# Nanobody design against a Rhizobium aminotransferase

The target was an aminotransferase class III-fold pyridoxal phosphate-dependent enzyme from an unclassified Rhizobium, possibly just one domain of it.

Target sequence: MAWINFDGGSTIGHQGSECGIILLDEEHSDGARVTLERCVRVPFAITCGLYGSMAHTVFIGSEQEALDTFHAIKTNLDALIAI

Starting nanobody, numbered sequentially along the chain: QVQLQESGGGLEQAGDSLRLSCAASGLILSINNMGWFRQAPGKEREFVAYISSSGDRTYYTNSVKGRFTISRDNAKNTVYLQMNSLKPEDTAVYYCARLIKGGWIDRPGDYDYWGQGTQVTVSS

Predicted structure:
């Protein structure tokens, strides 16, 4: 069980699916992903989900809350993958 | 100019196998992440399968896991979708597409080049 950078980290600093700049982008070997973007109109967007299921995007107003949420989502996805 | 061309679609019976091809020109597939999508009449395009540029990561939508296999042949600049144990619900137009840098694998809006599609019809 491991979280690793998506696409070897090549997405960091590039535009993401919410048209922000990707700050963190990790995938789980069992098919989950979490992406954190810094955006213009909404300061942060996190997109997350299990591959093959619908992805979800949440918008967050502060950097610290976004970082906390990013790590919390990884933990929740770990739990879902384990079942 | 970039072109993706799917081929190999047809009429099949449930339980049959079929292999789709996606040939590219103007785009080097060996450095691109690629996906297959499908669209049934009256429905939105849905994610089917993904392959990373190196081929070391593949992902599938749940309804095709264990039945479909995505692969690539870099010498032929072609991506394939092997479809085994076909079911009537697999009936759709199948599209191959290139994932943009930073895009999400299962979001059609994150793919910038698309083929014209190939029809797969599975009767019971």
């Amino acid at each position: 069980m491991a979280w690793i950078n998506f696409d070897g980290g090549s997405t960091i600093g590039h535009q993401g699916s919410e048209c922000g700049i990707i700050l963190l982008d990790e995938e789980h070997s069992d098919g989950a992903r979490v992406t954190l973007e810094r955006c213009v109109r909404v300061p942060f967007a996190i997109t997350c989900g299990l591959y093959g299921s619908m992805a979800h995007t949440v918008f967050i107003g502060s950097e610290q809350e976004a970082l906390d949420t990013f790590h919390a989502i990884k933990t929740n996805l770990d739990a879902l993958i384990a079942i | 100019q970039v072109q993706l061309q799917e081929s190999g679609g047809g009429l099949e019976q449930a339980g049959d196998s079929l292999r789709l091809s996606c040939a590219a020109s103007g785009l080097i597939l060996s450095i691109n992440n690629m996906g297959w999508f499908r669209q049934a009449p009256g429905k939105e395009r849905e994610f089917v399968a993904y392959i990373s540029s190196s081929g070391d990561r593949t992902y599938y939508t749940n309804s095709v896991k264990g039945r479909f296999t995505i692969s690539r042949d870099n010498a032929k600049n072609t991506v394939y979708l092997q479809m085994n144990s076909l079911k009537p619900e697999d009936t759709a137009v199948y599209y191959c597409a290139r994932l943009i840098k930073g895009g999400w694998i299962d979001r059609p809006g994150d793919y910038d080049y698309w083929g014209q599609g190939t029809q797969v019809t599975v009767s019971s």

All structures and binding outcomes here were predicted by computation, and none was measured in an assay.

Mutant 1. The S52→N variant of the binder was predicted to engage the target about as strongly as the parent sequence, the best design so far. Neither side chain at this CDR2 position made a steady contact with the target, which probably explains the indifference. The mutation was not kept.

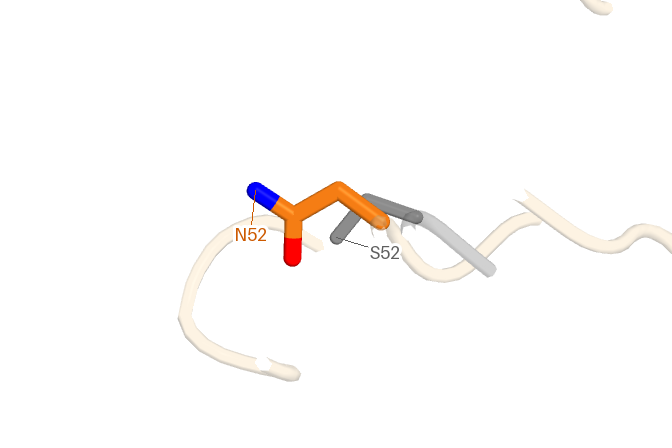
S52→N with the old side chain in gray and the new in orange; target residues, blue in these close-ups, are too distant to appear. Throughout, dashed lines are the polar contacts of just the one model drawn; the text goes by what most predictions agree on, which may be fewer bonds.

Mutant 2. Predicted binding with G103→D in CDR3 worsened. The glycine backbone had hydrogen-bonded to target R33, whereas the mutant could not be placed reliably, so its contacts were unknown. The loop may need glycine's small size or flexibility here. G103 stayed.

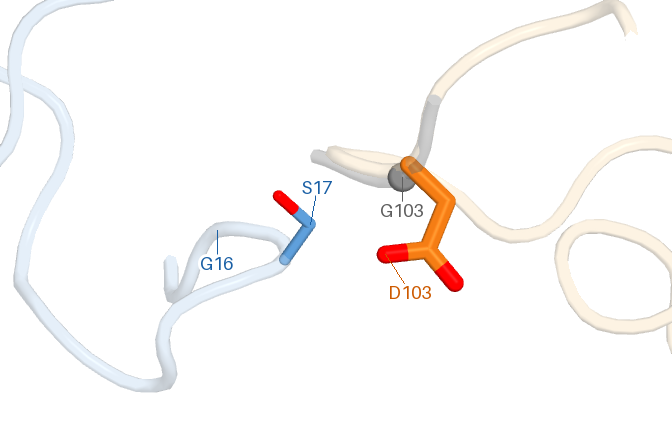
G103→D beside target G16 and S17.

Mutant 3. The computation for Y59→L/I105→L gave essentially unaltered binding. In CDR2, leucine still touched target Y51 but gave up tyrosine's hydrogen bond to target E27 and contact with G31. In CDR3, L105 rested against target F6 and Y51 as isoleucine had, and binder D106 gained contact with that Y51. Opposing effects could have cancelled, and neither mutation was kept.

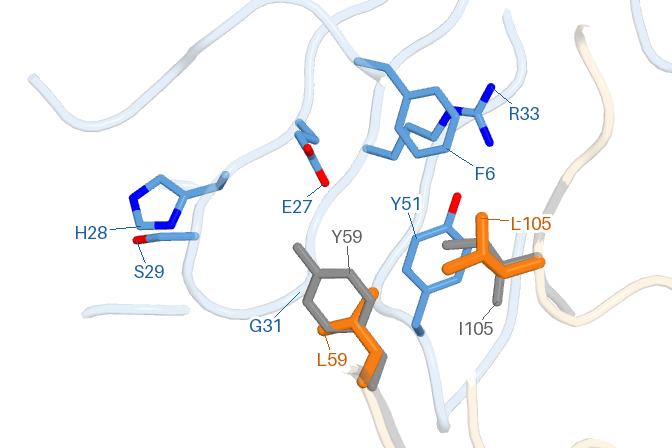
Y59→L/I105→L with target F6, E27, G31 and Y51.

Mutant 4. With the parent sequence as the baseline, Y50→W/Y59→W in CDR2 raised predicted affinity. W50 lay against target F6, which tyrosine had only grazed. W59 lost the hydrogen bond to target E27 but covered D30 as well as G31 and Y51. Binder S53 gained hydrogen bonding to target D7, while binder W104 and R107 lost polar contacts. The broader rings plausibly buried more surface, though this mutant could not divide the credit. Both were carried forward.

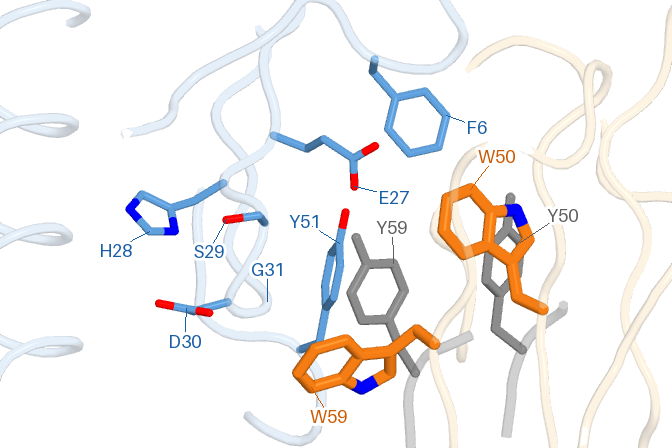
Y50→W/Y59→W with target F6, E27, D30, G31 and Y51.

Mutant 5. The I105→M variant was modelled as engaging the target about as strongly as the parent sequence. Methionine held on to target Y51 but no longer reached F6. Binder R107 recovered a salt bridge to target E18, while binder S53 lost its bonding to target D7. These changes apparently balanced, and isoleucine remained.

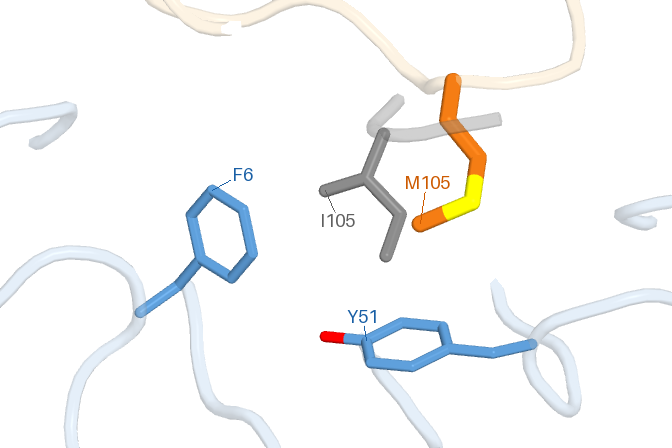
I105→M with target F6 and Y51.

Mutant 6. Modelled binding with the reversion W59→Y worsened. Tyrosine restored the hydrogen bond to target E27 but left D30 uncovered, and binder N33 lost its hydrogen bond to target D7. Because binder W50 was still present, this showed that W59 itself contributed, probably through its broader surface. W59 was retained.

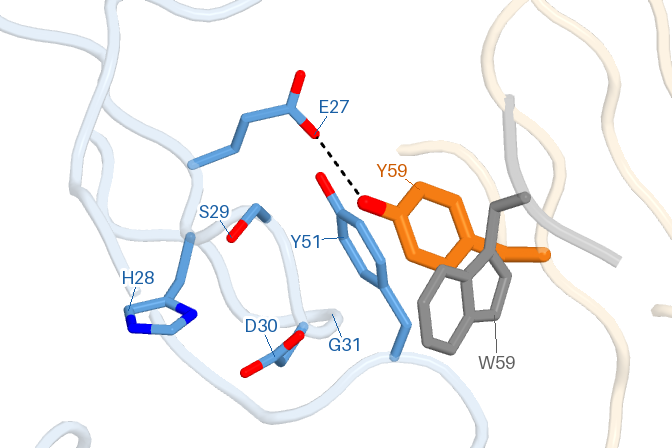
W59→Y with target E27, D30, G31 and Y51.

Mutant 7. Weaker binding was computed for K101→Q in CDR3. Lysine had hydrogen-bonded to target S10 and leaned against H14. Glutamine kept the H14 contact and bonded to the backbone of S10. With contacts so similar, the lost positive charge was a possible cause, since the target is acidic overall. Lysine stayed.

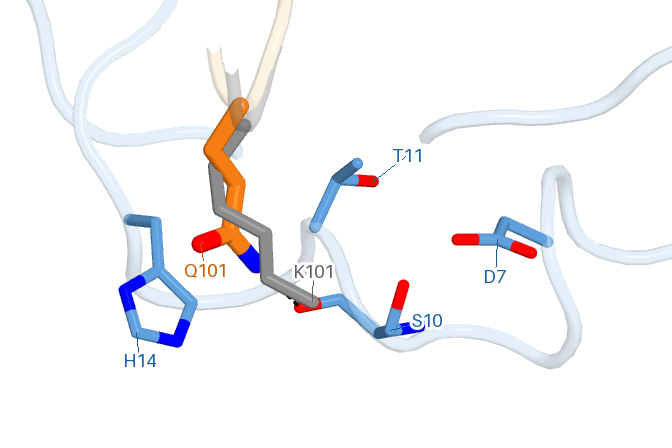
K101→Q with target D7, S10, T11 and H14.

Mutant 8. Relative to the parent sequence, S52→T/K101→R lowered predicted affinity. T52, like serine, only brushed target D7. R101 touched target T11 and H14 and hydrogen-bonded to H14, but lost the bond to S10. Binder N33 and S53 also lost hydrogen bonds to target D7. Keeping a positive charge was therefore not enough in this pair, although either mutation could have caused the decline. Both were discarded.

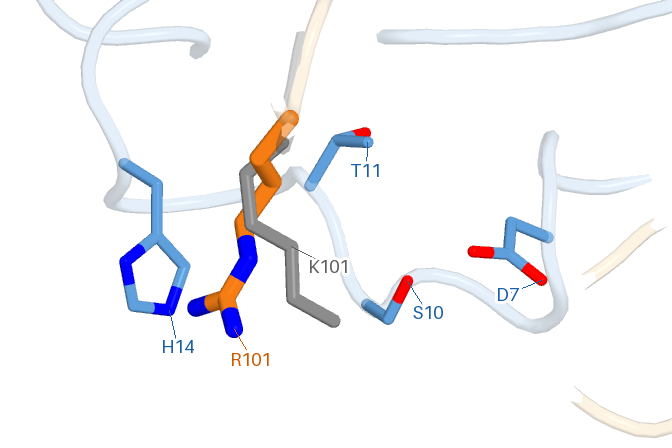
K101→R with target D7, S10, T11 and H14.

Mutant 9. The D106→Q variant was predicted to engage the target more strongly than the parent sequence. This CDR3 residue shifted its hydrogen bond from the backbone of target G52 to that of target S53. Glutamine is longer, can donate hydrogen bonds and carries no negative charge, any of which might suit this target loop. Q106 entered the parent sequence.

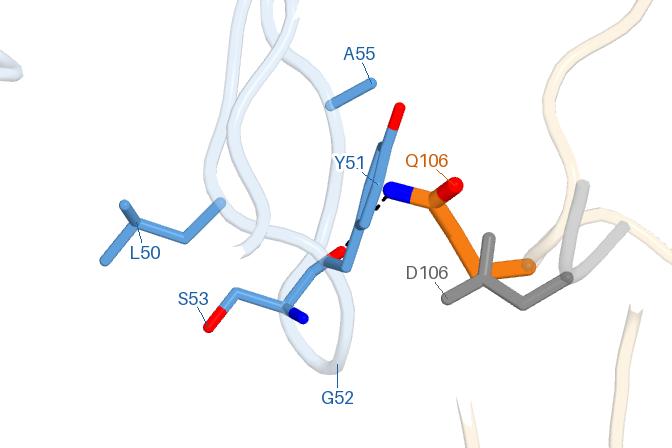
D106→Q beside target L50, Y51, G52 and S53.

Mutant 10. Predicted binding with G102→Y in CDR3 worsened. Glycine had sat in light contact with target T11, Q15, G16, S17, I22 and R33. Tyrosine pressed against G16 and S17, while binder N33 lost its hydrogen bond to target D7. A bulky ring in such close surroundings may have disturbed the fit, and glycine was kept.

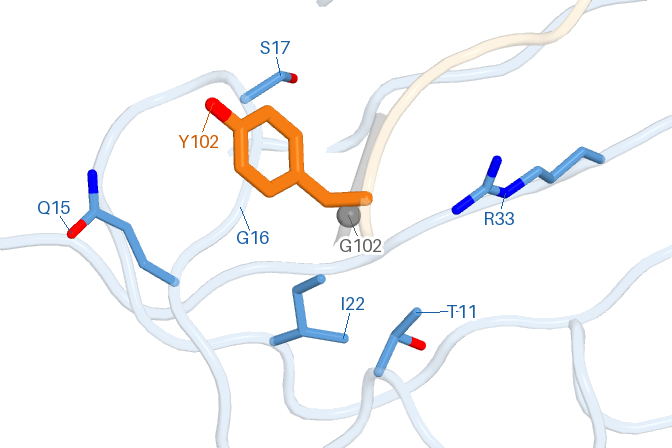
G102→Y among target T11, Q15, G16, S17, I22 and R33.

Mutant 11. The computation for Q106→M gave much weaker binding. Methionine lay against target Y51 and G52 but lost glutamine's hydrogen bond to the backbone of target S53. As the two side chains are similar in size, this suggested that exposed backbone here needed a polar partner. Q106 remained.

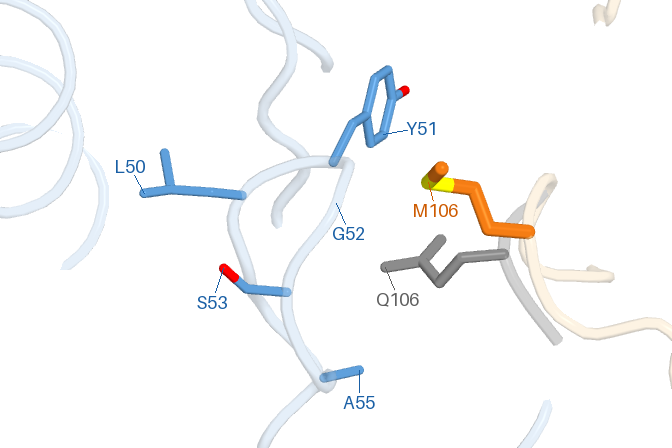
Q106→M beside target Y51, G52 and S53.

Mutant 12. Against the parent sequence, W59→L sharply lowered predicted affinity. Tryptophan had spanned target D30, G31 and Y51, but leucine reached only Y51. Leucine had seemed tolerable in mutant 3, but there it replaced tyrosine, in a different background and alongside another mutation. Here it apparently forfeited the advantage of the larger ring, and it was dropped.

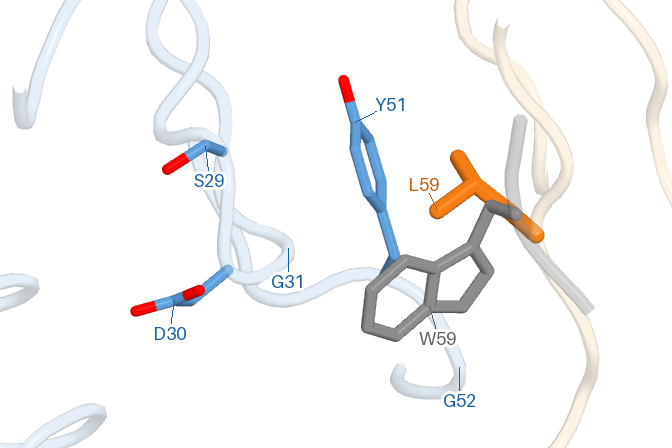
W59→L with target D30, G31 and Y51.

Mutant 13. The W59→Y variant, now carrying Q106, was modelled as engaging the target less strongly than the parent sequence. Tyrosine again traded contact with target D30 for a hydrogen bond to E27, and binder R57 lost some of its hold on target E27 and S29. The repeat supported the inference that coverage outweighed this hydrogen bond. W59 stayed.

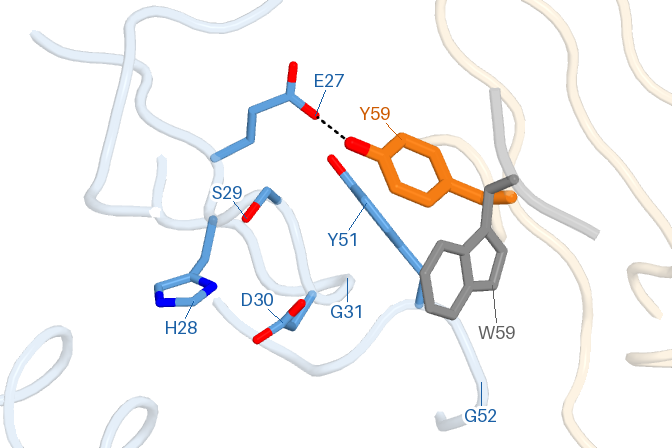
W59→Y with target E27, S29, D30, G31 and Y51.

Mutant 14. Modelled binding with I105→M, also in the Q106 background, roughly held. Both side chains touched only target Y51. Binder W104 gained contacts with target V34 and T35, while binder W50 slipped off target F6. One flexible or branched hydrophobic chain seemed as serviceable as another, and the parent sequence was unchanged.

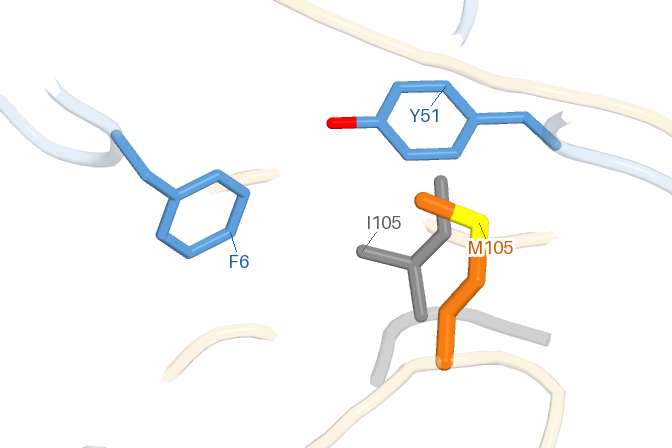
I105→M with target F6 and Y51.

Mutant 15. Tighter binding was computed for I105→F. The partner was still target Y51, but it now met another aromatic ring, which may have fitted its flat surface better. Binder W104 also gained packing and a hydrogen bond with target T35, though similar gains had brought no net benefit in mutant 14. F105 was carried forward.

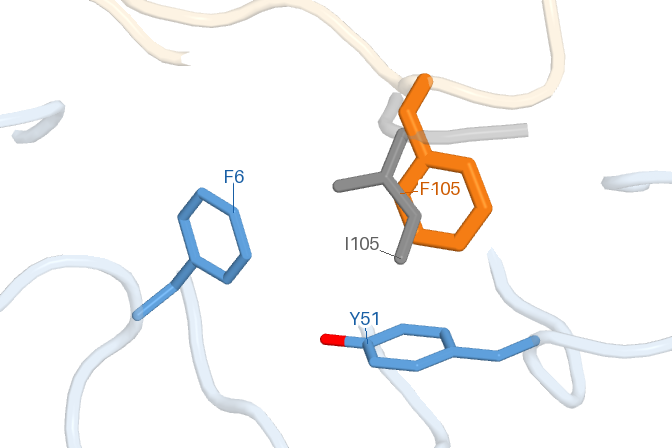
I105→F with target F6 and Y51.

Mutant 16. With the parent sequence as the baseline, S52→Y/I100→T lowered predicted affinity. Y52 reached target E27 with a hydrogen bond, while T100 in CDR3 lost isoleucine's glancing contact with target Q15 and G16. Binder R57 loosened from target H28 and S29, and binder K101 lost its bond to target S10. The new bond may have come at the expense of established ones, but neither mutation was tested alone. Neither was kept.

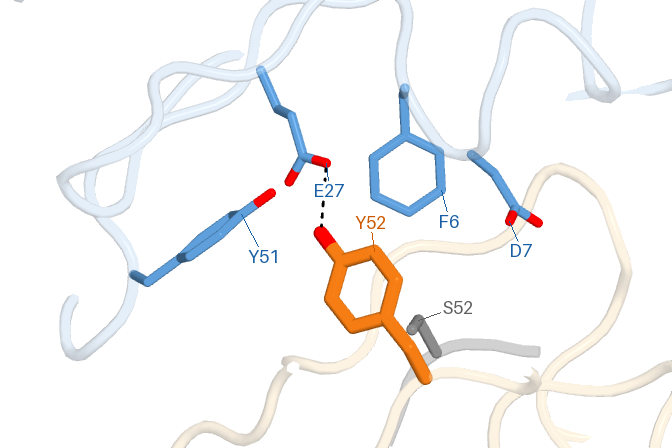
S52→Y with target F6, D7, E27 and Y51.

Mutant 17. The Y111→F variant was predicted to engage the target more strongly than the parent sequence. Neither ring at this CDR3 position touched the target steadily, so direct contacts did not explain the gain. Binder Q106 acquired a hydrogen bond to the backbone of target L50, hinting that removing the hydroxyl let the loop settle differently. F111 joined the parent sequence.

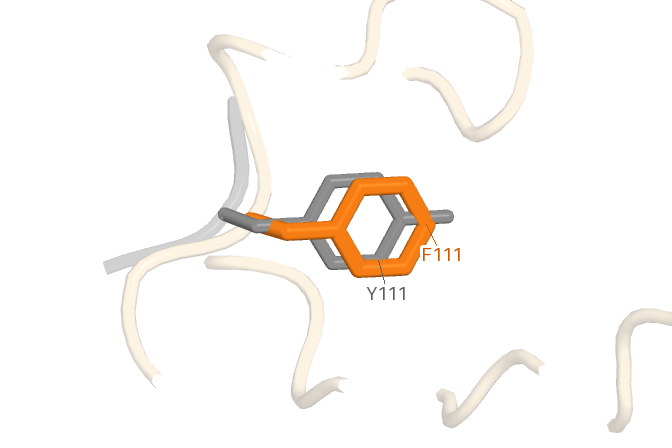
Y111→F, with no target residue near enough to be drawn.

Mutant 18. Predicted binding with W59→T/W104→V worsened greatly. T59 left target D30 and G31 and scarcely reached Y51. In CDR3, W104 had nestled among target R33, V34, T35, T47, C48 and A55 and hydrogen-bonded to T35, whereas valine made only faint contacts. Both substitutions stripped away buried surface, the likely cause, but their shares could not be separated. Both tryptophans stayed.

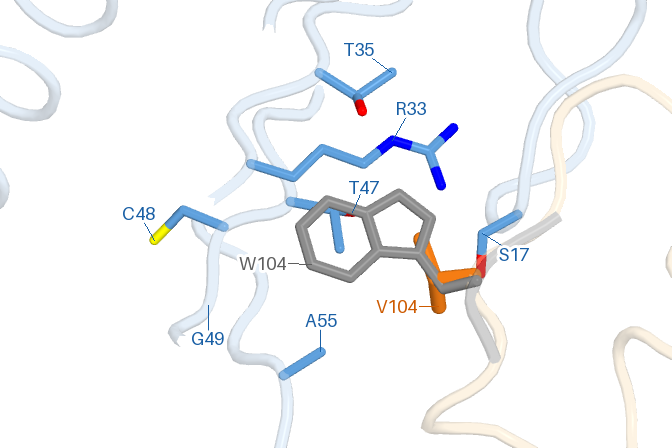
W104→V with target S17, R33, T35, T47, C48 and A55.

Mutant 19. The computation for N33→S in CDR1 gave much weaker binding. Asparagine had only skimmed target F6 and D7, and serine skimmed D7 alone. Binder R57, K101 and W104 each lost some contact, but the local change hardly accounted for so large a drop. N33 may have helped position the neighboring loops, and it was retained.

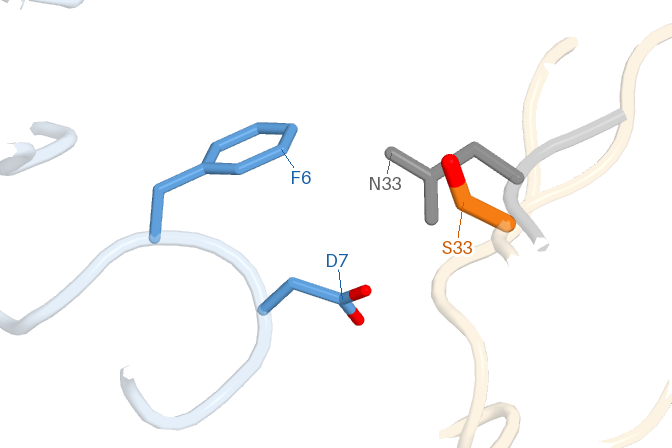
N33→S with target F6 and D7.

The best design overall was mutant 17, which carried Y50→W/Y59→W/I105→F/D106→Q/Y111→F. It was predicted to bind far more strongly than the starting nanobody, and its interface was modelled with confidence.

Final sequence: QVQLQESGGGLEQAGDSLRLSCAASGLILSINNMGWFRQAPGKEREFVAWISSSGDRTWYTNSVKGRFTISRDNAKNTVYLQMNSLKPEDTAVYYCARLIKGGWFQRPGDFDYWGQGTQVTVSS

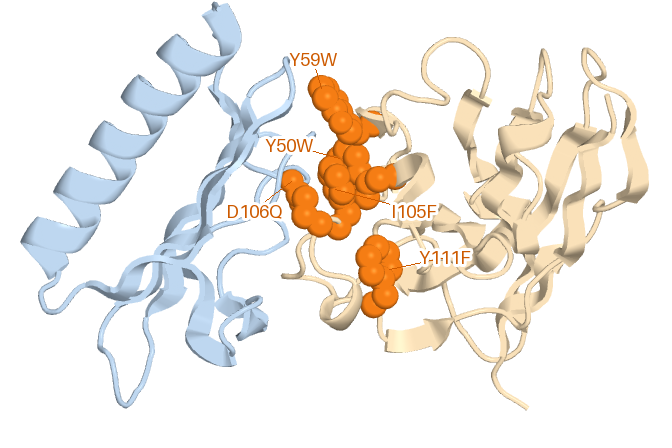
The final complex, with the target in pale blue, the binder in pale orange and the side chains that differ from the start as orange spheres.

The predictions favored a binder with large aromatic side chains across CDR2 and CDR3. The clearest cases were W59, spread over target D30, G31 and Y51, and F105, against target Y51. Binder W104 lay on the target strands around R33, T35 and T47, and binder W50 covered target F6, although neither was tested alone.

Around these rings, the predictions favored particular polar groups: glutamine at binder position 106 for the backbone of the target's L50 to S53 segment, and lysine at 101 for target S10 and H14. The final model also paired binder R57 with target E27 and binder R107 with target E18 in salt bridges, with hydrogen bonds from binder S53 to target D7 and binder D110 to target S17. These four binder residues were never varied. Glycine was preferred at binder positions 102 and 103, and N33 and F111 were favored despite little or no direct contact.

The predictions argued against shrinking the ring at binder position 59, placing a nonpolar chain at 106, replacing K101 or N33, and adding bulk or charge to the glycine pair. They also gave no reason to chase a hydrogen bond to target E27 from binder position 52 or 59 at the cost of existing packing.